# Around W77: a minibinder meets a DUF4157 domain

Let's begin with a single residue of the target, W77. It is a tryptophan on a helix, broad, flat and mostly nonpolar, and it shares its neighborhood with W74, L70 and F76. The polar surroundings differ: R12 and R13 lie in a loop, N18 in another, and R67 and E105 on helices. A binder here has to cover greasy surface and satisfy charged and polar groups too.

The target is a DUF4157 domain-containing protein from Comamonas. Every structure and outcome in this talk was computed by a model; none was measured in a laboratory.

Target sequence: MRLYLRRLGDTRRALSFNGGFVSMPALCFAASDPRQCLRLGDPLVAGWLAHEAFHHWQRLQGRAVTRQALGLQWRFWCHGINPYAYTPSASPVELLAQFQQAQVEQQAQMWQDAVMADIAWRQAGPGAERERLAAAAQRWHAVLHWVQQQGASHRGLPVP

The binder was a 64-residue minibinder. Its helix 2 carried most of the interface: Y32 reached toward E105, I33 lay against Q73 and W77, and L40 met T66, R67 and L70. Helix 3 added F57, K60 and Y61 near the tryptophans.

Starting design: MSKEEKELKKEIRRVMKTVDFKNSESAYNFYYILYLLVGLVEDGEDIEEVKKLLEEFYKKYIEK

Folding the sequences together gives this model.
């Protein structure tokens, strides 16, 4: 997967392209070396990359991501149906089932949210804030574990 | 890629360069749609269908 620094155009999202490259806004890169270092310590930057990398995985699994995303965007424009919105299930097992059944944009958004929650928890110093973040990250434990296993097995299931 | 596919991709990318983000949430959505249409061309989708979709989304964008 190749990364491109986007200096012009959309500044609010990453974009993935067929052929496995991802265009990231300049603000996602370290100011001292914008050509080489993503600020992956920032959960938002890591989350945006995770979202687009997940679309790459979906394409590798033979899903028609581009056409499905276009259809979802058409419904958003015409009917206000937000393709990224979901109500997370309360239990990790139910959330994993929900994740596995989600449409392409919702699934990538759920993966982004899981990655962001995990990073925020791992970066918190000891204390009450870390304990609160651990509870939030625990919600995603089954999704995080399952996706990791799919990357190791190559069984045609989503991985970042 | 056929000559027609290359020309359509160029046209879509030219339109993408003209999008003004400053006063419109619709501009971000339209830019993403243009990006997806380039993706359809690269995937080898029916050129006439992509042209039709481009016209429909452009018309809707102008009306907003």
């Amino acid at each position: 997967m190749r990364l491109y620094l986007r200096r012009l155009g959309d500044t609010r999202r990453a974009l993935s392209f067929n052929g496995g490259f991802v265009s990231m806004p300049a603000l996602c890169f370290a100011a001292s070396d914008p050509r080489q270092c993503l600020r992956l310590g920032d959960p938002l930057v890591a989350g945006w990359l995770a979202h687009e990398a997940f679309h790459h995985w979906q394409r590798l699994q033979g899903r028609a991501v581009t056409r499905q995303a276009l259809g979802l965007q058409w419904r958003f424009w015409c009917h206000g149906i937000n393709p990224y919105a979901y109500t997370p299930s309360a239990s990790p097992v139910e959330l994993l089932a929900q994740f596995q059944q989600a449409q392409v944009e919702q699934q990538a958004q759920m993966w982004q949210d899981a990655v962001m929650a995990d990073i925020a928890w791992r970066q918190a110093g000891p204390g009450a804030e870390r304990e609160r973040l651990a509870a939030a990250a625990q919600r995603w434990h089954a999704v995080l574990h399952w996706v990791q296993q799919q990357g190791a097995s190559h069984r045609g299931l989503p991985v970042p | 890629m056929s000559k027609e596919e290359k020309e359509l991709k160029k046209e879509i990318r030219r339109v993408m360069k003209t999008v003004d983000f400053k006063n419109s949430e619709s501009a971000y959505n339209f830019y993403y749609i243009l990006y997806l249409l380039v993706g359809l061309v690269e995937d080898g989708e029916d050129i006439e269908e992509v042209k039709k979709l481009l016209e429909e989304f452009y018309k809707k964008y102008i009306e907003k």

## 1. Y32V, D43S and E45W

The first design combined Y32V and D43S on helix 2 with E45W in the loop that follows. Computed binding went down sharply, so the starting design remained the running best. Y32 had touched the target's R13, L15 and Q73 and hydrogen-bonded to E105, D43 had hydrogen-bonded to N18, and E45 had formed a salt bridge with R67. With the edits, the model could not place the binder with confidence. Losing three polar partnerships together probably hurt, but their shares can't be separated.

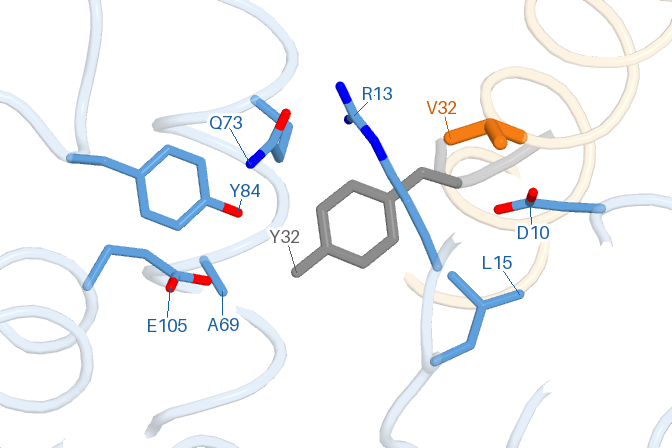
Y32V near target residues R13, L15, Q73 and E105, with the old side chain gray, the new one orange and the target blue. Only one of the repeated predictions is pictured each time, with dashes for its possible hydrogen bonds; the discussion ignores those that don't recur across predictions.

## 2. Y31K, D43E and Y61N

Next came Y31K and D43E on helix 2 and Y61N on helix 3, again on the starting design. The predicted effect was close to nil, and the running best stayed put. K31 lost Y31's contact with the target's D10. E43 gave up the hydrogen bond to N18 but formed one to T66, while N61 still touched W77. Elsewhere, N29 gained a hydrogen bond to Q73 and Y35 lost one to the backbone of S16. Gains and losses may simply have offset each other.

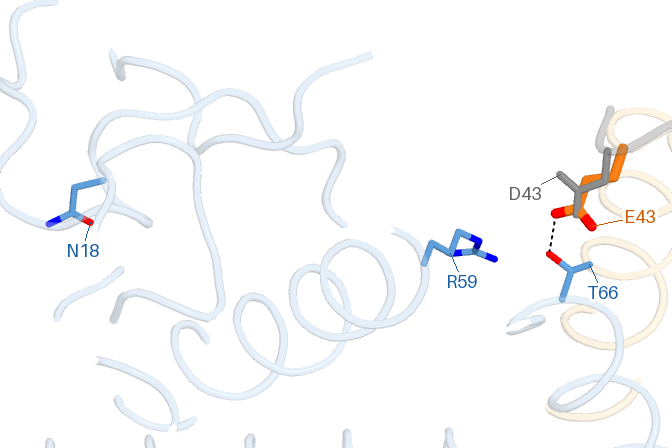
D43E near target residues N18, R59 and T66.

## 3. Y32Q, L40S and K60I

This design placed Y32Q and L40S on helix 2 and K60I on helix 3. The predicted effect was strongly negative, and the running best was unchanged. Before the edits, Y32 held its contacts around E105, L40 covered T66, R67 and L70, and K60 lay against W77. Afterward there was no trustworthy placement to compare. Serine, small and polar, was probably a poor stand-in for leucine beside the target's L70, though the other two edits may have mattered as much.

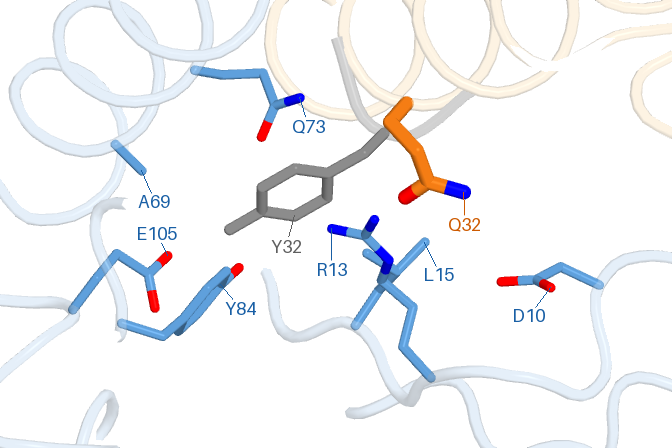
Y32Q near target residues R13, L15, Q73 and E105.

## 4. D43E

Here a single edit, D43E near the end of helix 2, went onto the starting design. Computed binding went up, and this design became the running best. D43 had hydrogen-bonded to the target's N18; E43 touched both N18 and T66 and hydrogen-bonded to T66. I33 also gained contact with L70. Glutamate keeps aspartate's negative charge on a longer side chain, which likely helped it reach both residues.

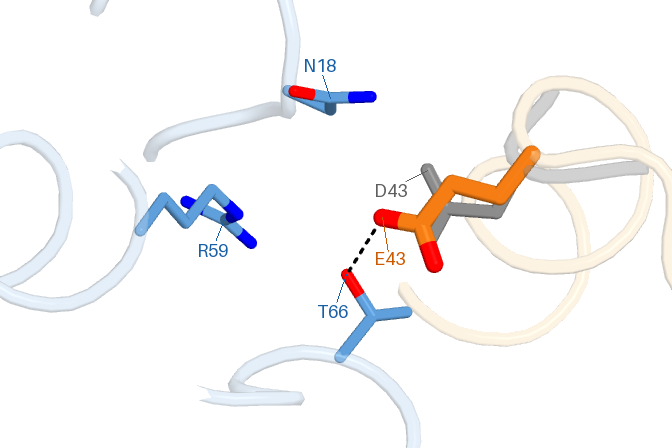
D43E near target residues N18, R59 and T66.

## 5. Y32F, L40I and E56Q

Y32F and L40I on helix 2 were joined by E56Q on helix 3. Computed binding fell a long way, leaving the running best in place. Y32 had been hydrogen-bonded to E105, L40 had covered T66 and R67, and E56 had only grazed W74. None of these contacts could be followed afterward, because the binder's placement was no longer confident. Phenylalanine keeps the ring but has no hydroxyl, so loss of the E105 hydrogen bond is one plausible cost.

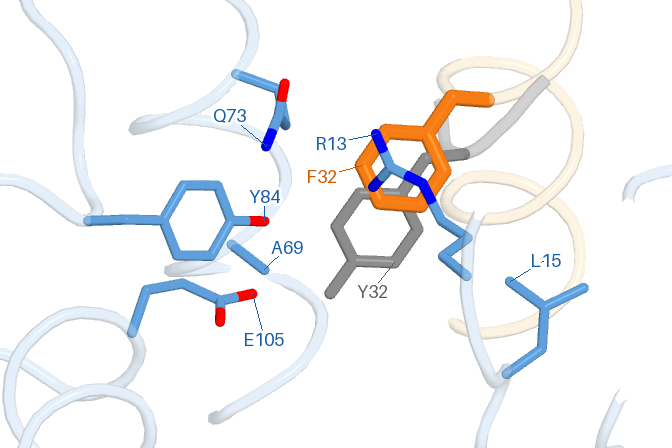
Y32F near target residues R13, L15, Q73 and E105.

## 6. L37F, E43N, K60R and Y61F

This design changed helix 2 with L37F and E43N, and helix 3 with K60R and Y61F. The predicted effect was strongly negative; the running best held. Yet much of the interface survived. F37 still met the target's L70, N43 hydrogen-bonded to N18 and T66, and F61 stayed on W77. R60 touched W74 and C78, where K60 had touched W77 and C78. Y32 lost R13, and L36 exchanged T66 for Q73. These contacts don't account for so large a drop.

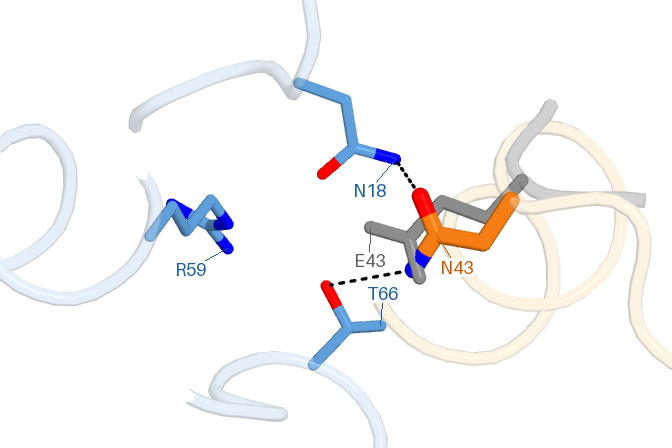
E43N near target residues N18, R59 and T66.

## 7. N29Q, Y32H, E43N and F57Q

Three edits fell on helix 2, N29Q, Y32H and E43N, and one on helix 3, F57Q. Down went computed binding, again by a large margin, and the running best did not change. N29 had touched F76, Y32 had bonded to E105, E43 had bridged N18 and T66, and F57 had covered L70, W74 and W77. The model then lost its confident placement. Glutamine's polar end was probably ill suited to F57's nonpolar surroundings, but four edits together prevent any firm assignment.

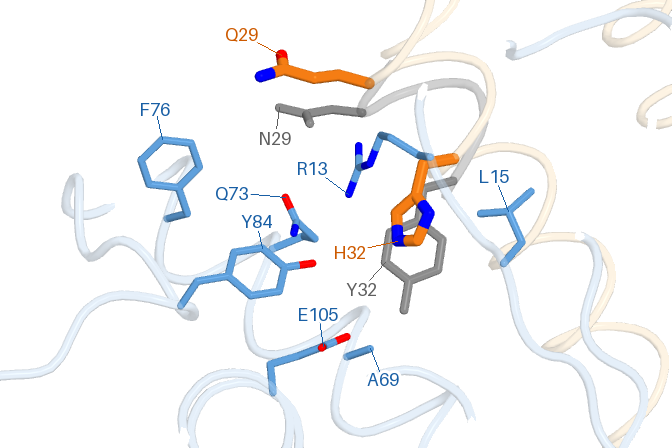
Y32H and N29Q near target residues Q73, F76 and E105.

## 8. S26R, F30Q, K60R and K64Q

S26R and F30Q sat on helix 2, K60R on helix 3 and K64Q in the closing loop. The predicted effect was positive, and all four edits were carried into a new running best. R26 only grazed W77, which S26 had touched more fully. Q30 kept F30's contact with W77, R60 kept K60's contacts with W77 and C78, and residue 64 had no steady contact either way. I33 gained W74. Such small shifts don't clearly explain the rise.

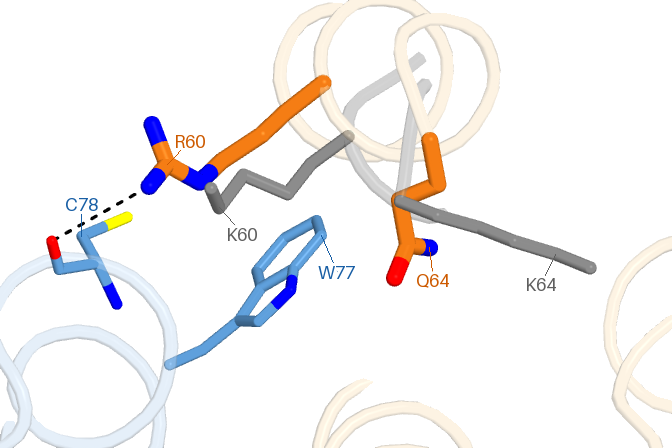
K60R and K64Q near target residues W77 and C78.

## 9. F21L, I33V, L40Y and L53I

Onto that running best went F21L in the loop before helix 2, I33V and L40Y on helix 2, and L53I on helix 3. Computed binding dropped heavily, so nothing was carried forward. F21 had touched G9 and D10, with its backbone hydrogen-bonded to R12. I33 had spanned L70, Q73, W74 and W77; L40 had covered T66, R67 and L70; L53 had merely grazed L70 and W74. Confident placement vanished. Valine is smaller than isoleucine, so it may have filled less of the nonpolar patch.

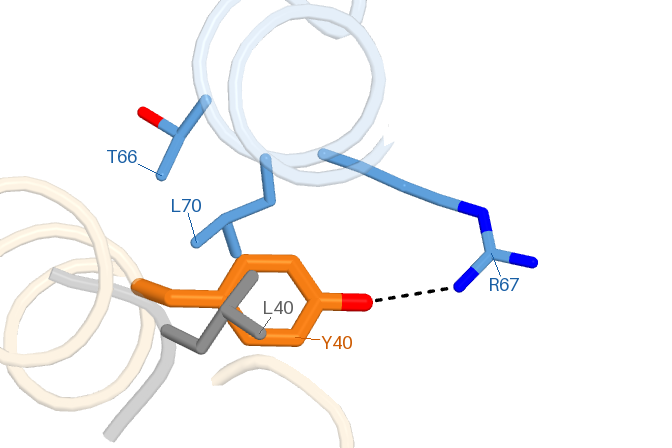
L40Y near target residues T66, R67 and L70.

## 10. S24A, Y35D and K52R

This time S24A and Y35D changed helix 2, and K52R changed helix 3. The predicted effect was negative, though not drastic, and the running best stood. Y35 had touched L15 and F17 and hydrogen-bonded to the backbone of S16; D35 kept only F17. A24 grazed D10 and R12, while residue 52 made no steady contact before or after. Y28 gained L15. A negative charge beside nonpolar F17 was probably unwelcome.

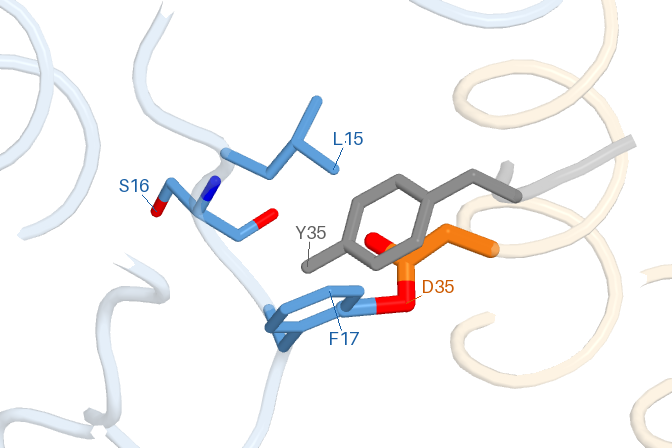
Y35D near target residues L15, S16 and F17.

## 11. S24P, A27G and Y35A

All three edits, S24P, A27G and Y35A, lay on helix 2. Computed binding went up, and the trio joined the running best. A35 kept contact with F17 but, like D35 before it, lost L15 and the hydrogen bond to S16. P24 grazed R12, and G27 had no steady contact. Nearby, Y28 gained a hydrogen bond to Y84, Y31 gained L15, and Y32 added contact with E105. Alanine, small and uncharged, may suit F17's surroundings better than aspartate did, but its share of the gain is unknown.

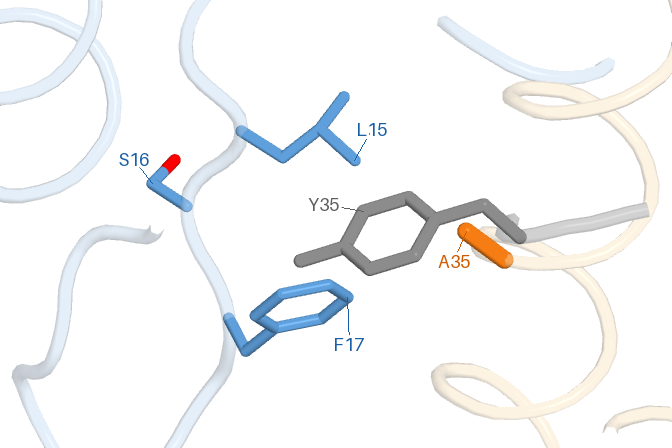
Y35A near target residues L15, S16 and F17.

## 12. I33V

One edit, I33V in the middle of helix 2, was tested alone. The predicted effect was strongly negative, and the running best kept its isoleucine. I33 had touched L70, Q73, W74 and W77; V33 held only L70. N29 also lost its hydrogen bond to the backbone of W77, and F57 lost W74. Valine's smaller side chain probably left this patch poorly filled, and here no other edit shared the blame.

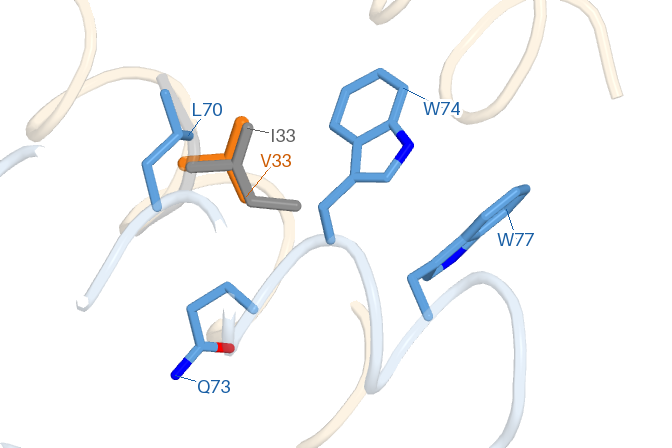
I33V near target residues L70, Q73, W74 and W77.

## 13. E25D, E43D and R60Y

E25D and E43D shortened two acids on helix 2, while R60Y altered helix 3. Computed binding went down, and the running best was retained. D25 lost E25's contact with F76. D43 hydrogen-bonded to N18 but no longer reached T66, as E43 had. Y60 kept both W77 and C78. The shorter acids' reduced reach probably contributed, though R60Y can't be excluded.

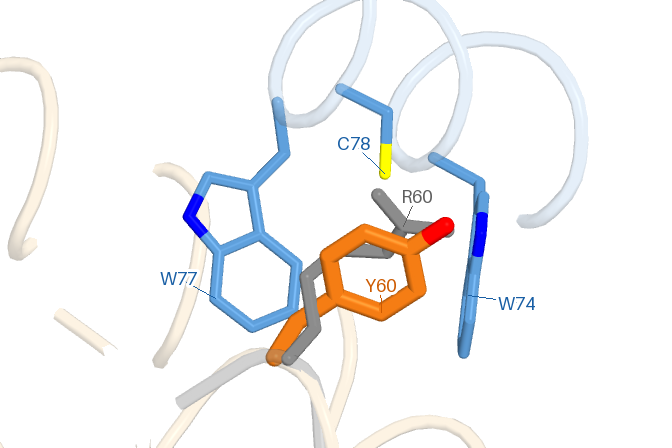
R60Y near target residues W74, W77 and C78.

## 14. L53A, F57V, R60K and Q64E

Helix 3 took L53A, F57V and R60K, and the closing loop took Q64E. Computed binding hardly moved, so the running best was left as it was. A53 lost L53's light contacts, and V57 kept W77 but not W74. K60 held W77 and C78 and added W74. E64 kept Q64's hydrogen bond to W77 and touched it more fully, while N29 lost its bond to the W77 backbone. Lysine preserves arginine's positive charge, which may be why this swap was tolerated.

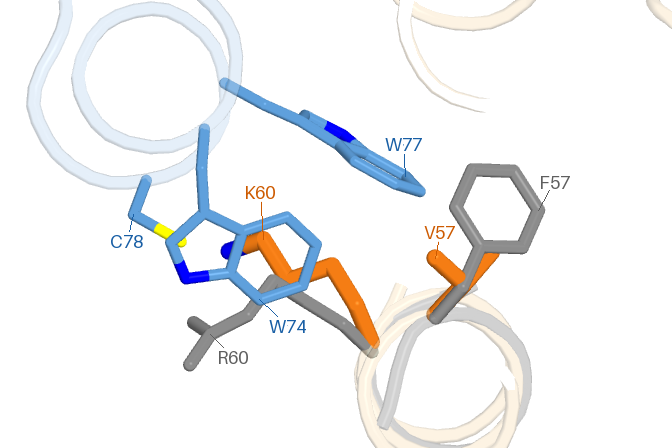
R60K and F57V near target residues W74, W77 and C78.

## 15. N29M, Y32N and R60V

N29M and Y32N on helix 2 were paired with R60V on helix 3. The predicted effect was negative, and the running best survived. N29 had hydrogen-bonded to Q73 and to the backbones of Q73 and W77; M29 kept only its contacts with F76 and W77. N32 held Q73 but lost L15 and E105, and V60 lost C78. F21 and Y28 also lost contacts. Methionine's nonpolar side chain could not replace asparagine's hydrogen bonds, a likely part of the cost.

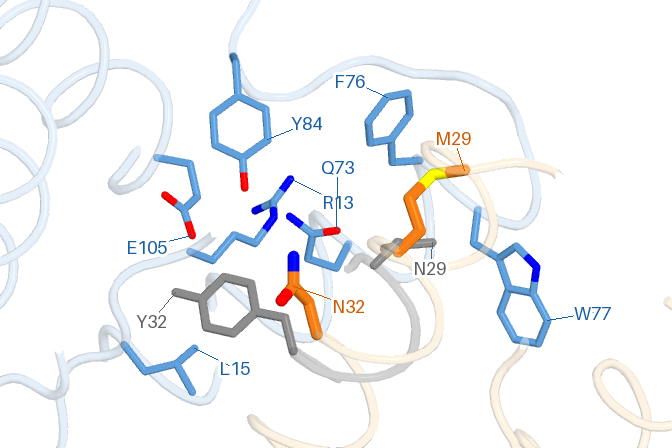
N29M and Y32N near target residues L15, Q73, F76, W77 and E105.

## 16. L40F, E56P, R60A and Y61R

L40F changed helix 2, and E56P, R60A and Y61R changed helix 3. Computed binding went down steeply, and the running best was not replaced. F40 kept T66 and R67 and gained L70, and P56 added W77 to W74. But A60 and R61 both lost W77, N29 lost its hydrogen bond to that residue's backbone, and I33 lost L70. Alanine was probably too short to reach W77 from position 60.

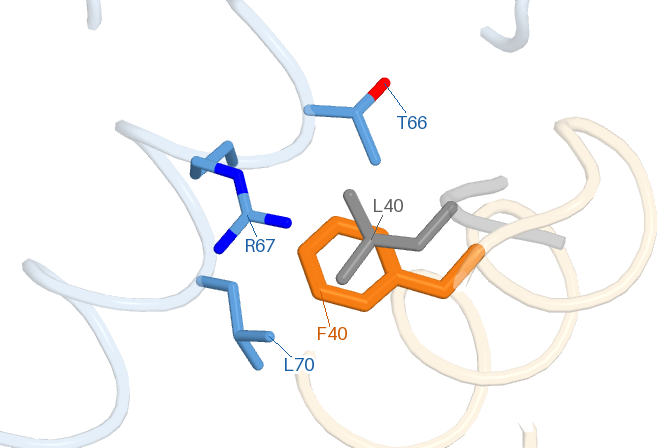
L40F near target residues T66, R67 and L70.

## The overall best

The running best from S24P, A27G and Y35A was therefore the overall best, with computed binding far above the starting design's. It also carried D43E, S26R, F30Q, K60R and K64Q.

Final design: MSKEEKELKKEIRRVMKTVDFKNPERGYNQYYILALLVGLVEEGEDIEEVKKLLEEFYKRYIEQ

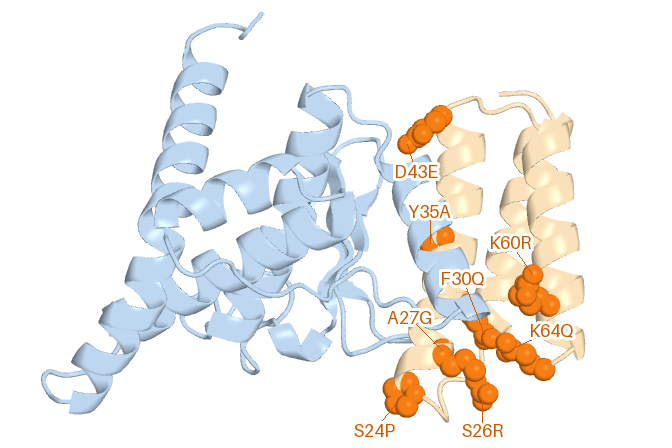
The whole final complex, target pale blue and binder pale orange, with side chains that differ from the start as orange spheres.

## What this target wants from a binder

The predictions favor a snug, nonpolar core with well-placed polar contacts around it. The clearest lessons came from edits made alone: isoleucine at 33, against the target's L70, Q73, W74 and W77, was much preferred to valine, and glutamate at 43, near N18 and T66, was preferred to aspartate.

Other lessons are less certain because edits came together. Tyrosine at 32, beside Q73 and E105, looked worth keeping: valine, glutamine, phenylalanine, histidine and asparagine all appeared in designs that fell. Leucine at 40 had a similar record against serine, isoleucine, tyrosine and phenylalanine. Asparagine at 29 offered hydrogen bonds to Q73 and W77 that methionine lost. At 57, a nonpolar side chain seemed sensible, since valine was tolerated in company and glutamine was not.

Near W77 and C78, position 60 appeared to favor a long, positively charged side chain, though K60R also featured in one failed combination. At 35, beside F17, alanine was acceptable and aspartate looked risky. The predictions advise against trimming the core, putting charge beside F17, or giving up the polar contacts with E105 and T66.